The target is a bacterial four helix bundle protein.

Target sequence: MNYERREDKPRNIRERSFDYALRAIKLYQFLQEGKDGAGWILGKQYLRSATSIGANIEEAQSGQSKADFIHKMSIAQKEARESLYWLRLLEKSEIVPTNRIHSLTQETEELIAVITTIICKTKQNHS

Starting binder sequence: MKTLKELLDEMTDSERDTLKSVLEFEKETGEGKDFAKKLLGVLDGELDPEDIDPVQAVKYVEEFLKIYRSR

In silico complex, binder last:
């Protein structure tokens, strides 16, 4: 099945993180349908961190200083790394099958890479 | 050393997608936006690699890959 549409993937980090949050909501809804109490708890933890990525990226846009921008983007980075941890737990515990979670895990890793690069470049460019 | 074309040809799809998102952000911020726009154009196949400063572009992509691969 060739349903992975990379051409439909937004390039803009604000749009990417928003779309990611929508996908996190869908995973949460899937976990809520199950009877696994660990799935319910881990799903809540994942949803919180996953939706915080985009929220912090949005807050970074309204900052008035380079330091404030770096701070908000650093929070987004931490939330993305935490989200990756929850996804790995869900997968390795077999609560979510690999084929259902793999693309979300991959996007999480890409968000970390984009955010990390932006932070590094911002620190290099101006004081 | 590697040319810009050689460097770009060696990148994975994930590396390309990530780089495009970083450049899209820089294009919107106003600082270095002309360079970001040109490199995006090269990545999208809309500009010839020789229409961009090759030293600046190679340095940029090499630095990006260092960050990407060490995350």
């Amino acid at each position: 099945m060739n349903y992975e549409r990379r051409e439909d993937k937004p390039r803009n980090i604000r749009e990417r993180s928003f779309d990611y949050a929508l996908r996190a909501i869908k995973l949460y809804q899937f976990l809520q349908e199950g009877k696994d109490g660990a799935g319910w708890i881990l799903g809540k933890q994942y949803l919180r961190s996953a939706t915080s990525i985009g929220a912090n990226i949005e807050e970074a846009q309204s900052g008035q200083s380079k330091a404030d921008f770096i701070h908000k983007m650093s929070i987004a980075q931490k939330e993305a790394r935490e989200s990756l941890y929850w996804l790995r737990l869900l997968e390795k515990s077999e609560i979510v099958p690999t084929n259902r979670i793999h693309s979300l895990t991959q996007e999480t890793e890409e968000l970390i890479a984009v955010i990390t690069t932006i932070i590094c470049k911002t620190k290099q460019n101006h004081s | 050393m590697k040319t810009l074309k050689e460097l770009l040809d060696e990148m994975t799809d994930s590396e390309r997608d990530t780089l495009k998102s970083v450049l899209e952000f820089e294009k919107e911020t106003g600082e270095g936006k002309d360079f970001a726009k040109k490199l995006l154009g090269v990545l999208d196949g809309e500009l010839d690699p020789e229409d961009i400063d090759p030293v600046q572009a190679v340095k940029y992509v090499e630095e990006f890959l260092k960050i990407y691969r060490s995350r």

Every structure here is modeled, and every statement about binding is a prediction drawn from those structures, not a measurement.

The first step applies L8I/S21N/E62K to the starting design. Per the model, this probably lowers affinity greatly. Binder S21, on helix 2, normally hydrogen-bonds to target R16 and the backbone of target R11 while resting against target V114. Binder L8 and E62 have no lasting contact, which makes S21N the likeliest cause, but the variant cannot be placed reliably on the target and its contacts are unknown. The starting design remains the parent, the design on which the next step builds.

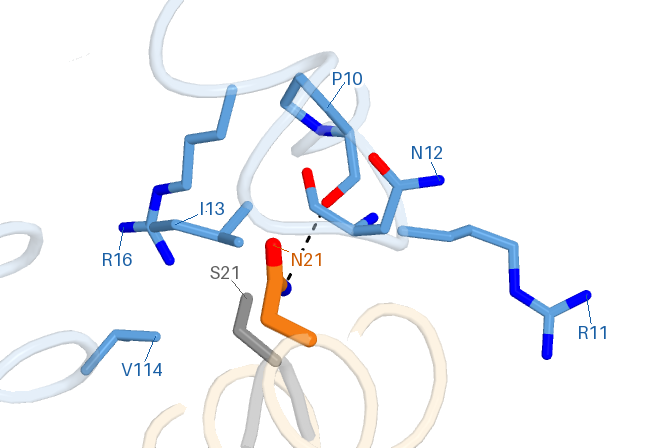
Binder S21N near target R11, R16 and V114, with the old side chain gray, the new one orange and target residues blue. In every panel, a dashed line is a polar contact in that particular model; the text goes by what most predictions agree on, which may be fewer bonds.

As far as binding goes, D13Y/T18A/E28T is predicted to be detrimental. Binder T18 sits against target A113 and V114, whereas alanine only grazes the surface. Binder T28 lacks the hydrogen bond that E28 makes to target N12, and position 13 stays out of contact. These losses plausibly outweigh a new salt bridge between binder D17 and target R16. The parent is kept.

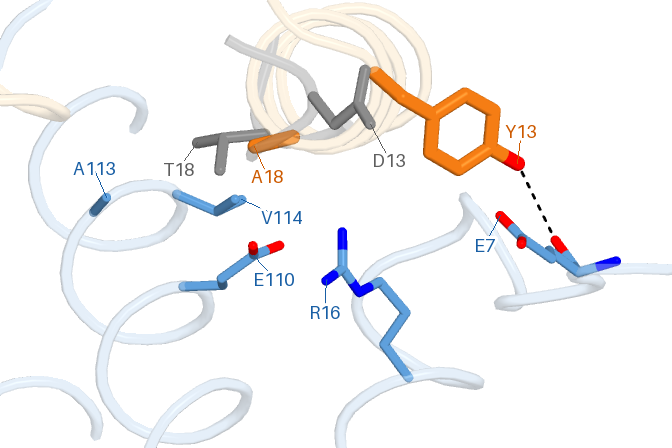
Binder T18A and D13Y, with target E7, R16, E110, A113 and V114.

If T18M/K20V/F64Q were made, binding would probably be compromised. Binder M18 reaches target V114 and T117 but leaves A113. Binder V20 still touches target R11, without lysine's like charge. Binder Q64 lies against target T117 and K121, while the salt bridge from binder E63 to K121 disappears. Either that loss or a poor fit of the long methionine could be responsible, and none of the three is retained.

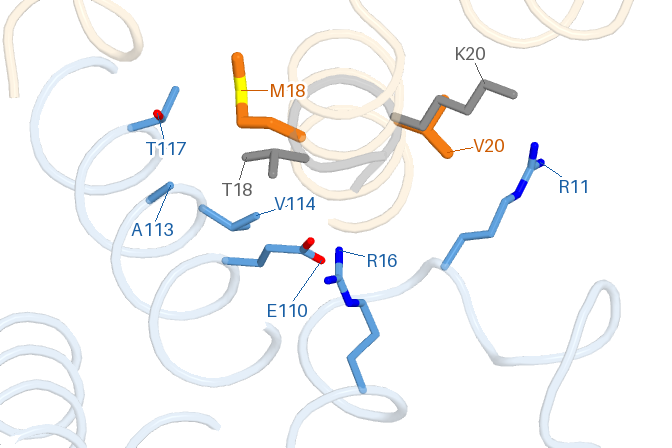
Binder T18M and K20V, with target R11, A113, V114 and T117.

The next step is T18V alone, which, per the model, probably boosts affinity greatly. Valine has nearly the branched shape of threonine, with a methyl in place of the hydroxyl. It keeps the contacts with target A113 and V114 and adds one with target E110. The likely benefit is that this nonpolar patch now meets a nonpolar partner of matching size, with no hydroxyl to strip of water. The T18V design becomes the parent.

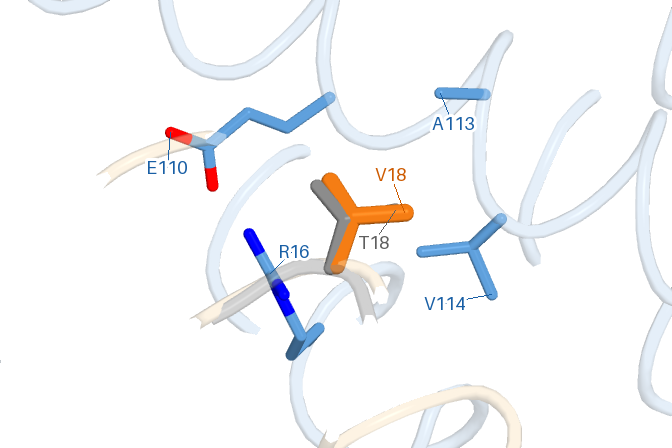
Binder T18V beside target R16, E110, A113 and V114.

For binding the target, E46D is predicted to be neutral. This binder loop position makes no persistent contact with either acidic side chain, so shortening it has little to disturb. The parent keeps E46.

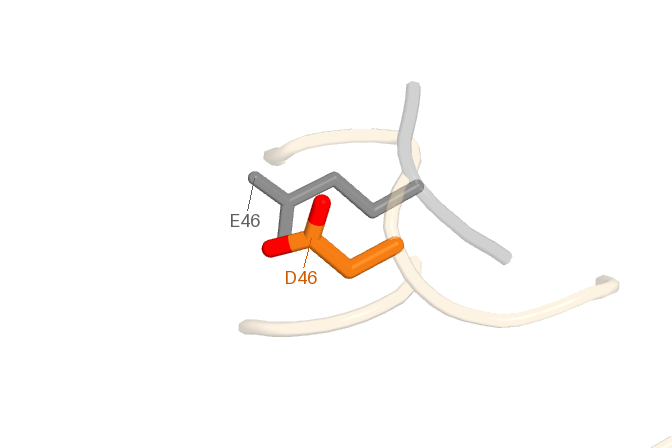
Binder E46D, with no target residue near enough to show.

Were F25Y/D44N/I67E made, binding would probably be severely compromised. Binder Y25 touches target F69 and I118, as phenylalanine does. On binder helix 3, D44N reduces a salt bridge with target R11 to a hydrogen bond, and on helix 4, I67E gives up contact with target T117 and C120. The lost charge pair and lost nonpolar contact are both plausible costs, though their shares cannot be separated. The parent stands.

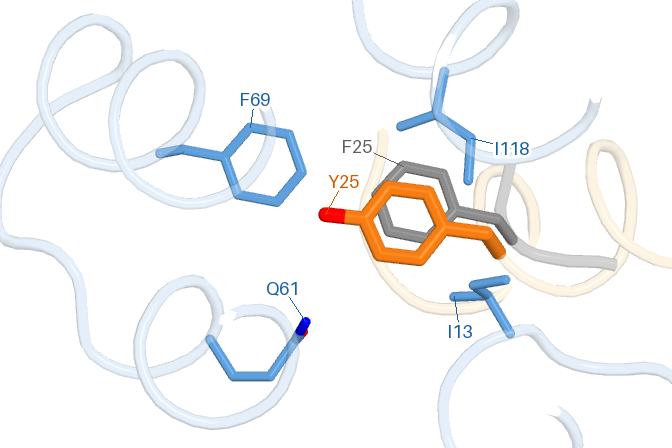
Binder F25Y among target I13, Q61, F69 and I118.

According to the model, S14R probably lowers affinity. Binder S14 hydrogen-bonds to target E110. Arginine might seem a natural partner for that glutamate, but it lies against target Q106 instead and forms no salt bridge. Its length apparently carries it past a partner that the short serine meets directly, and serine stays.

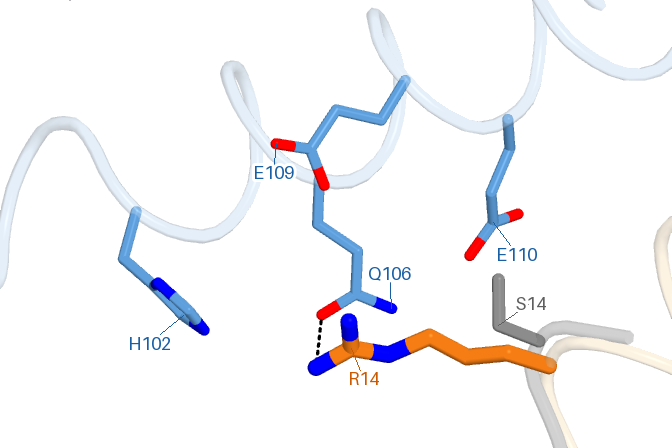
Binder S14R, with target H102, Q106, E109 and E110.

Where binding is concerned, S14E/F25Y/D44N is predicted to be strongly detrimental. Binder E14 puts a negative charge beside target E110 in place of a hydrogen bond, and binder N44 loses hold of target R11. The binder shifts, and its K20 and E24 also come away from R11. New contacts appear, including a hydrogen bond from binder Y25 to target Q61 and a salt bridge from binder D17 to target R16, but they seem not to offset the repulsion and the loosening around R11. The parent is unchanged.

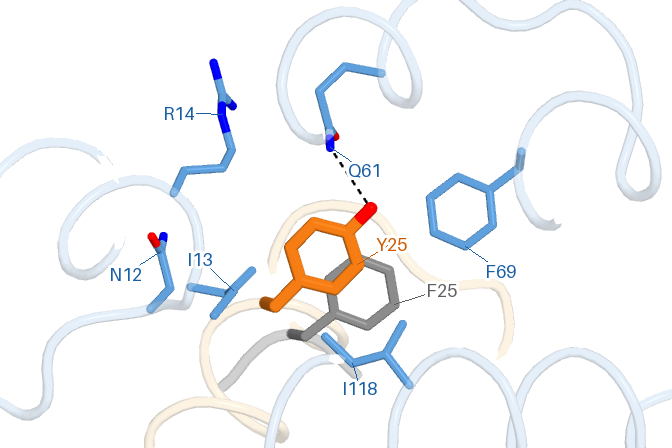
Binder F25Y, with target I13, R14, Q61, F69 and I118.

If K20R/E28D/E63P were introduced, binding would probably suffer greatly. Binder R20 reaches target R5 and the backbone of target Y3, yet remains near the like-charged target R11. The shorter binder D28 loses the hydrogen bond to target N12, and binder P63 loses the one to target Q124. Proline also lacks a backbone amide hydrogen and may distort helix 4. All three substitutions are dropped.

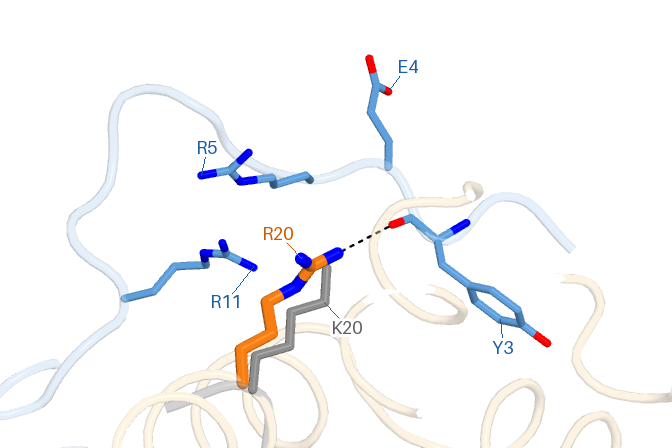
Binder K20R near target Y3, E4, R5 and R11.

Per the model, D34E probably does not alter affinity appreciably. The substitution preserves the charge at a position on binder helix 3 where neither residue engages the target. The parent keeps D34.

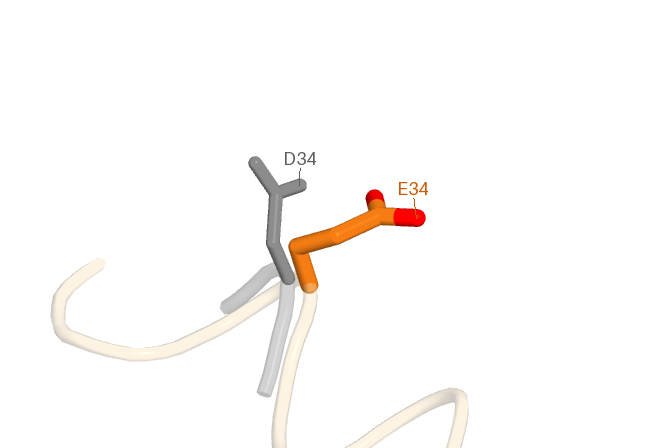
Binder D34E, with no target residue within drawing range.

As far as binding goes, M11L/D17N/E26F is predicted to be beneficial. Binder E26 only brushes target K121, whereas F26 lies against both I118 and K121, extending the nonpolar contact made by neighboring binder F25. D17N gives up a salt bridge with target R6 but removes a negative charge near target E110. Binder position 11, in a loop, stays out of contact. Added nonpolar burial and relief of repulsion are both reasonable explanations, and neither is isolated. All three substitutions join T18V in the new parent.

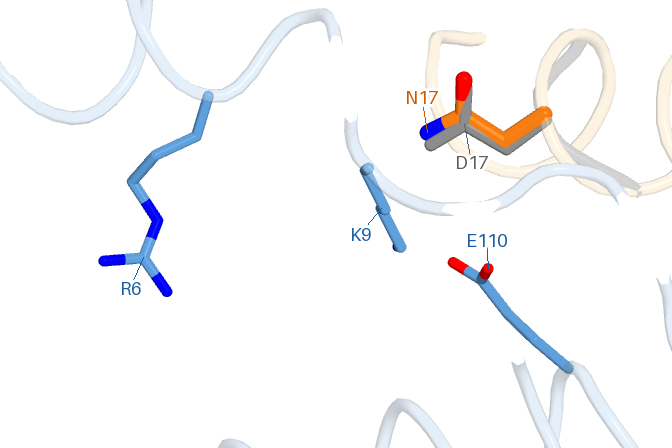
Binder D17N, with target R6, K9 and E110.

With S14P/F64W/R71T, binding would probably be compromised. Binder P14 touches target E110 but cannot donate serine's hydrogen bond. Binder W64 keeps the contact with target T117 and adds a hydrogen bond to it. At the binder's C terminus, T71 meets target T116 instead of A113, while binder I67 loses its contact with T116. The missing bond to E110 is a plausible cause, as it is for S14R. The parent is retained.

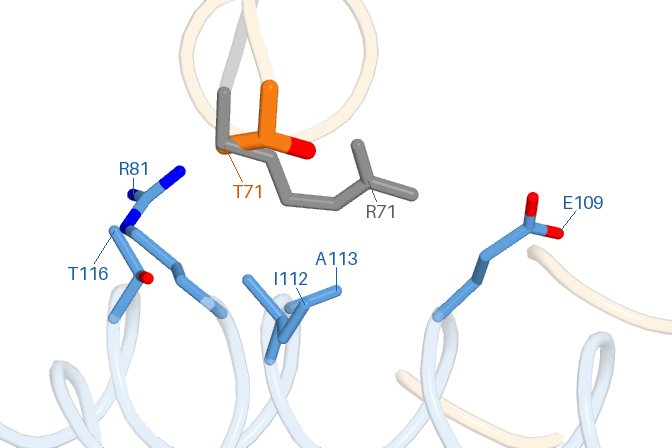
Binder R71T, with target R81, E109, I112, A113 and T116.

The model suggests that R71A leaves affinity about the same. Alanine gives up the contact that binder R71 makes with target A113, so that contact appears to contribute little. This also hints that losing the arginine is not the main cost in the preceding step. The parent keeps R71.

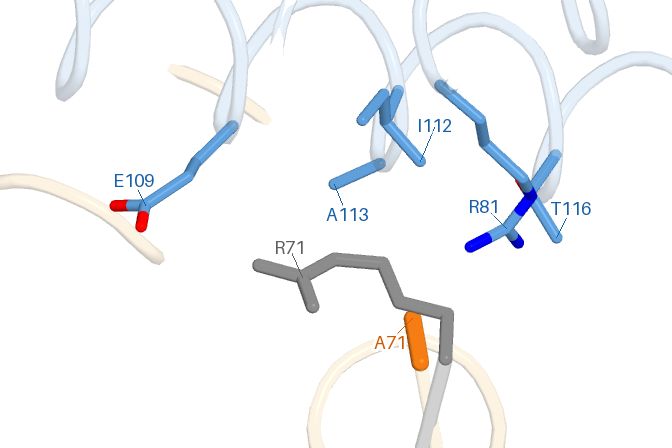
Binder R71A, with target R81, E109, I112, A113 and T116.

For binding, L8I alone is expected to be neutral. Neither isomer at this position on binder helix 1 holds a contact with the target. Although the parent has since changed, the result suggests that the first step's outcome comes from S21N or E62K. Leucine stays.

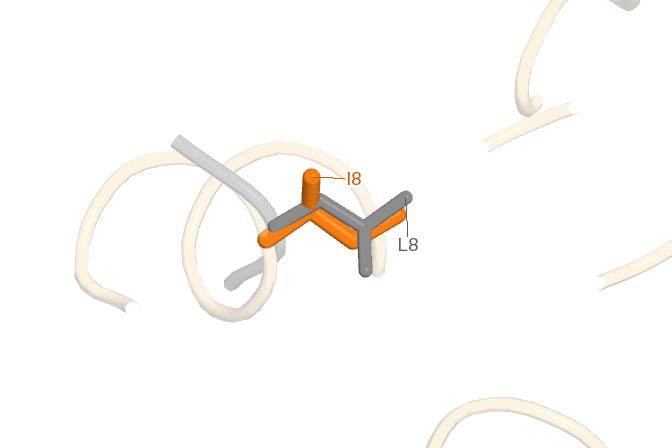
Binder L8I, with no target residue close enough to appear.

If S14D/L40F/E63K were made, binding would probably be badly compromised. In the parent, binder S14 hydrogen-bonds to target E110, binder L40 rests against target R11, and binder E63 pairs with target K121. The model finds no dependable arrangement for the variant, so any explanation rests on the parent's geometry. There, D14 and K63 would each face a like charge, and F40 might crowd R11. The variant is set aside.

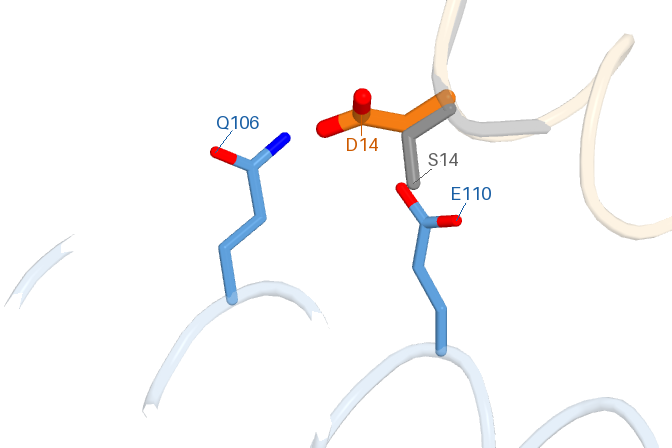
Binder S14D, with the variant overlaid on the parent's pose, near target Q106 and E110.

Per the model, S21Q probably lowers affinity sharply. Glutamine keeps the hydrogen bond to the backbone of target R11 and the contact with target V114, but loses the bond to target R16. Binder K20 and E24 also lose their contacts with R11, including the E24 salt bridge. The site seems to have room only for a small polar side chain, a reading that also fits the variant containing S21N. Serine is retained.

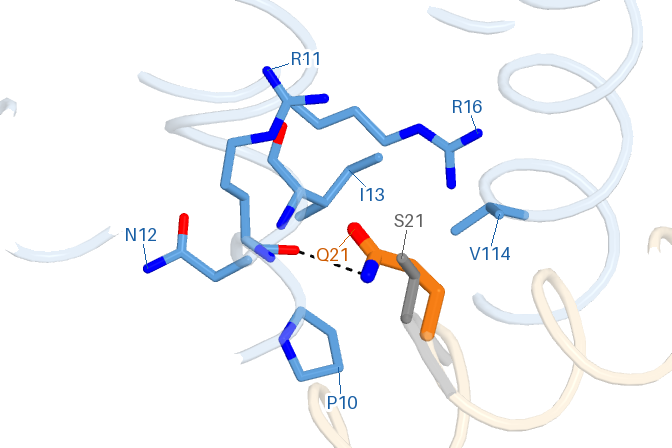
Binder S21Q among target P10, R11, N12, I13, R16 and V114.

As far as binding the target goes, F25I is predicted to be highly detrimental. The ring of binder F25 spans target F69 and I118, whereas isoleucine touches only I118. Nonpolar character alone appears insufficient here without the reach and flat face of an aromatic ring. Phenylalanine stays.

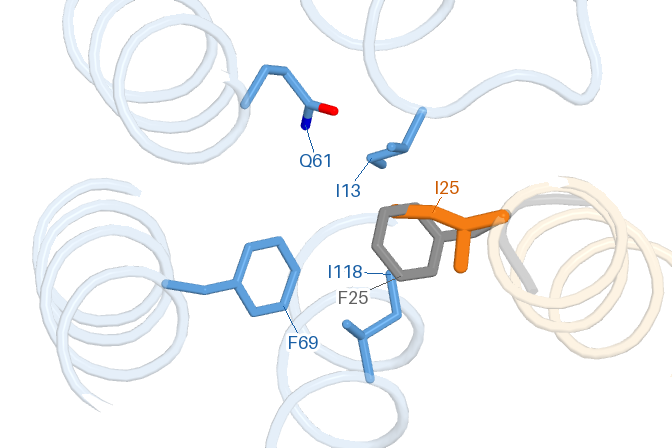
Binder F25I, with target I13, Q61, F69 and I118.

The best design overall carries M11L/D17N/T18V/E26F. It is predicted to bind far better than the starting design, and its interface is modeled with confidence.

Final binder sequence: MKTLKELLDELTDSERNVLKSVLEFFKETGEGKDFAKKLLGVLDGELDPEDIDPVQAVKYVEEFLKIYRSR

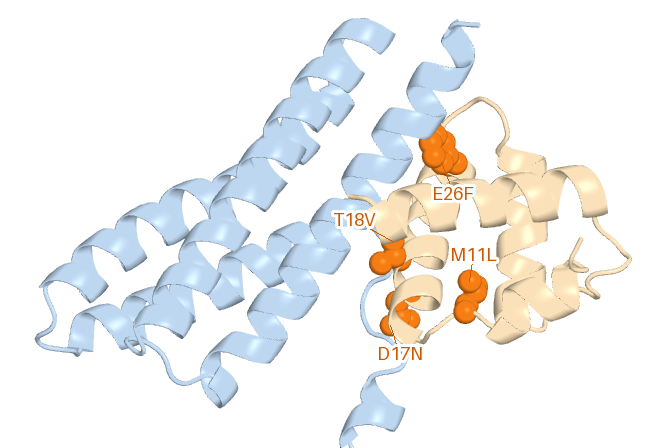
The whole final complex, with the target pale blue, the binder pale orange and the side chains of M11L/D17N/T18V/E26F as orange spheres.

The predictions favor a binder whose helix 2 lays closely fitted nonpolar side chains along the target helix from A113 to K121. Binder position 18 does best with a compact, branched valine against target A113 and V114, and binder V22 continues that surface. Position 25 favors phenylalanine, which reaches both target F69 and I118. A second phenylalanine at 26 and a neutral residue at 17 are supported only as part of a joint change. On helix 4, binder I67 adds nonpolar contact with target T116, T117 and C120.

Around this core, the predictions favor small, well-placed hydrogen-bonding groups: binder S14 for target E110, and binder S21 for target R16 and the R11 backbone. The best design also keeps binder E24 and D44 paired with target R11, binder E28 with target N12, and binder E63 with target K121, though none of these is tested singly. Single substitutions at binder positions 8, 34, 46 and 71 make little predicted difference.

The changes most clearly disfavored are longer side chains in place of either serine and loss of the ring at 25. Combined substitutions also argue against an acid facing target E110, a base facing target K121, a charge at binder position 67 and proline in the binder's contacting helices.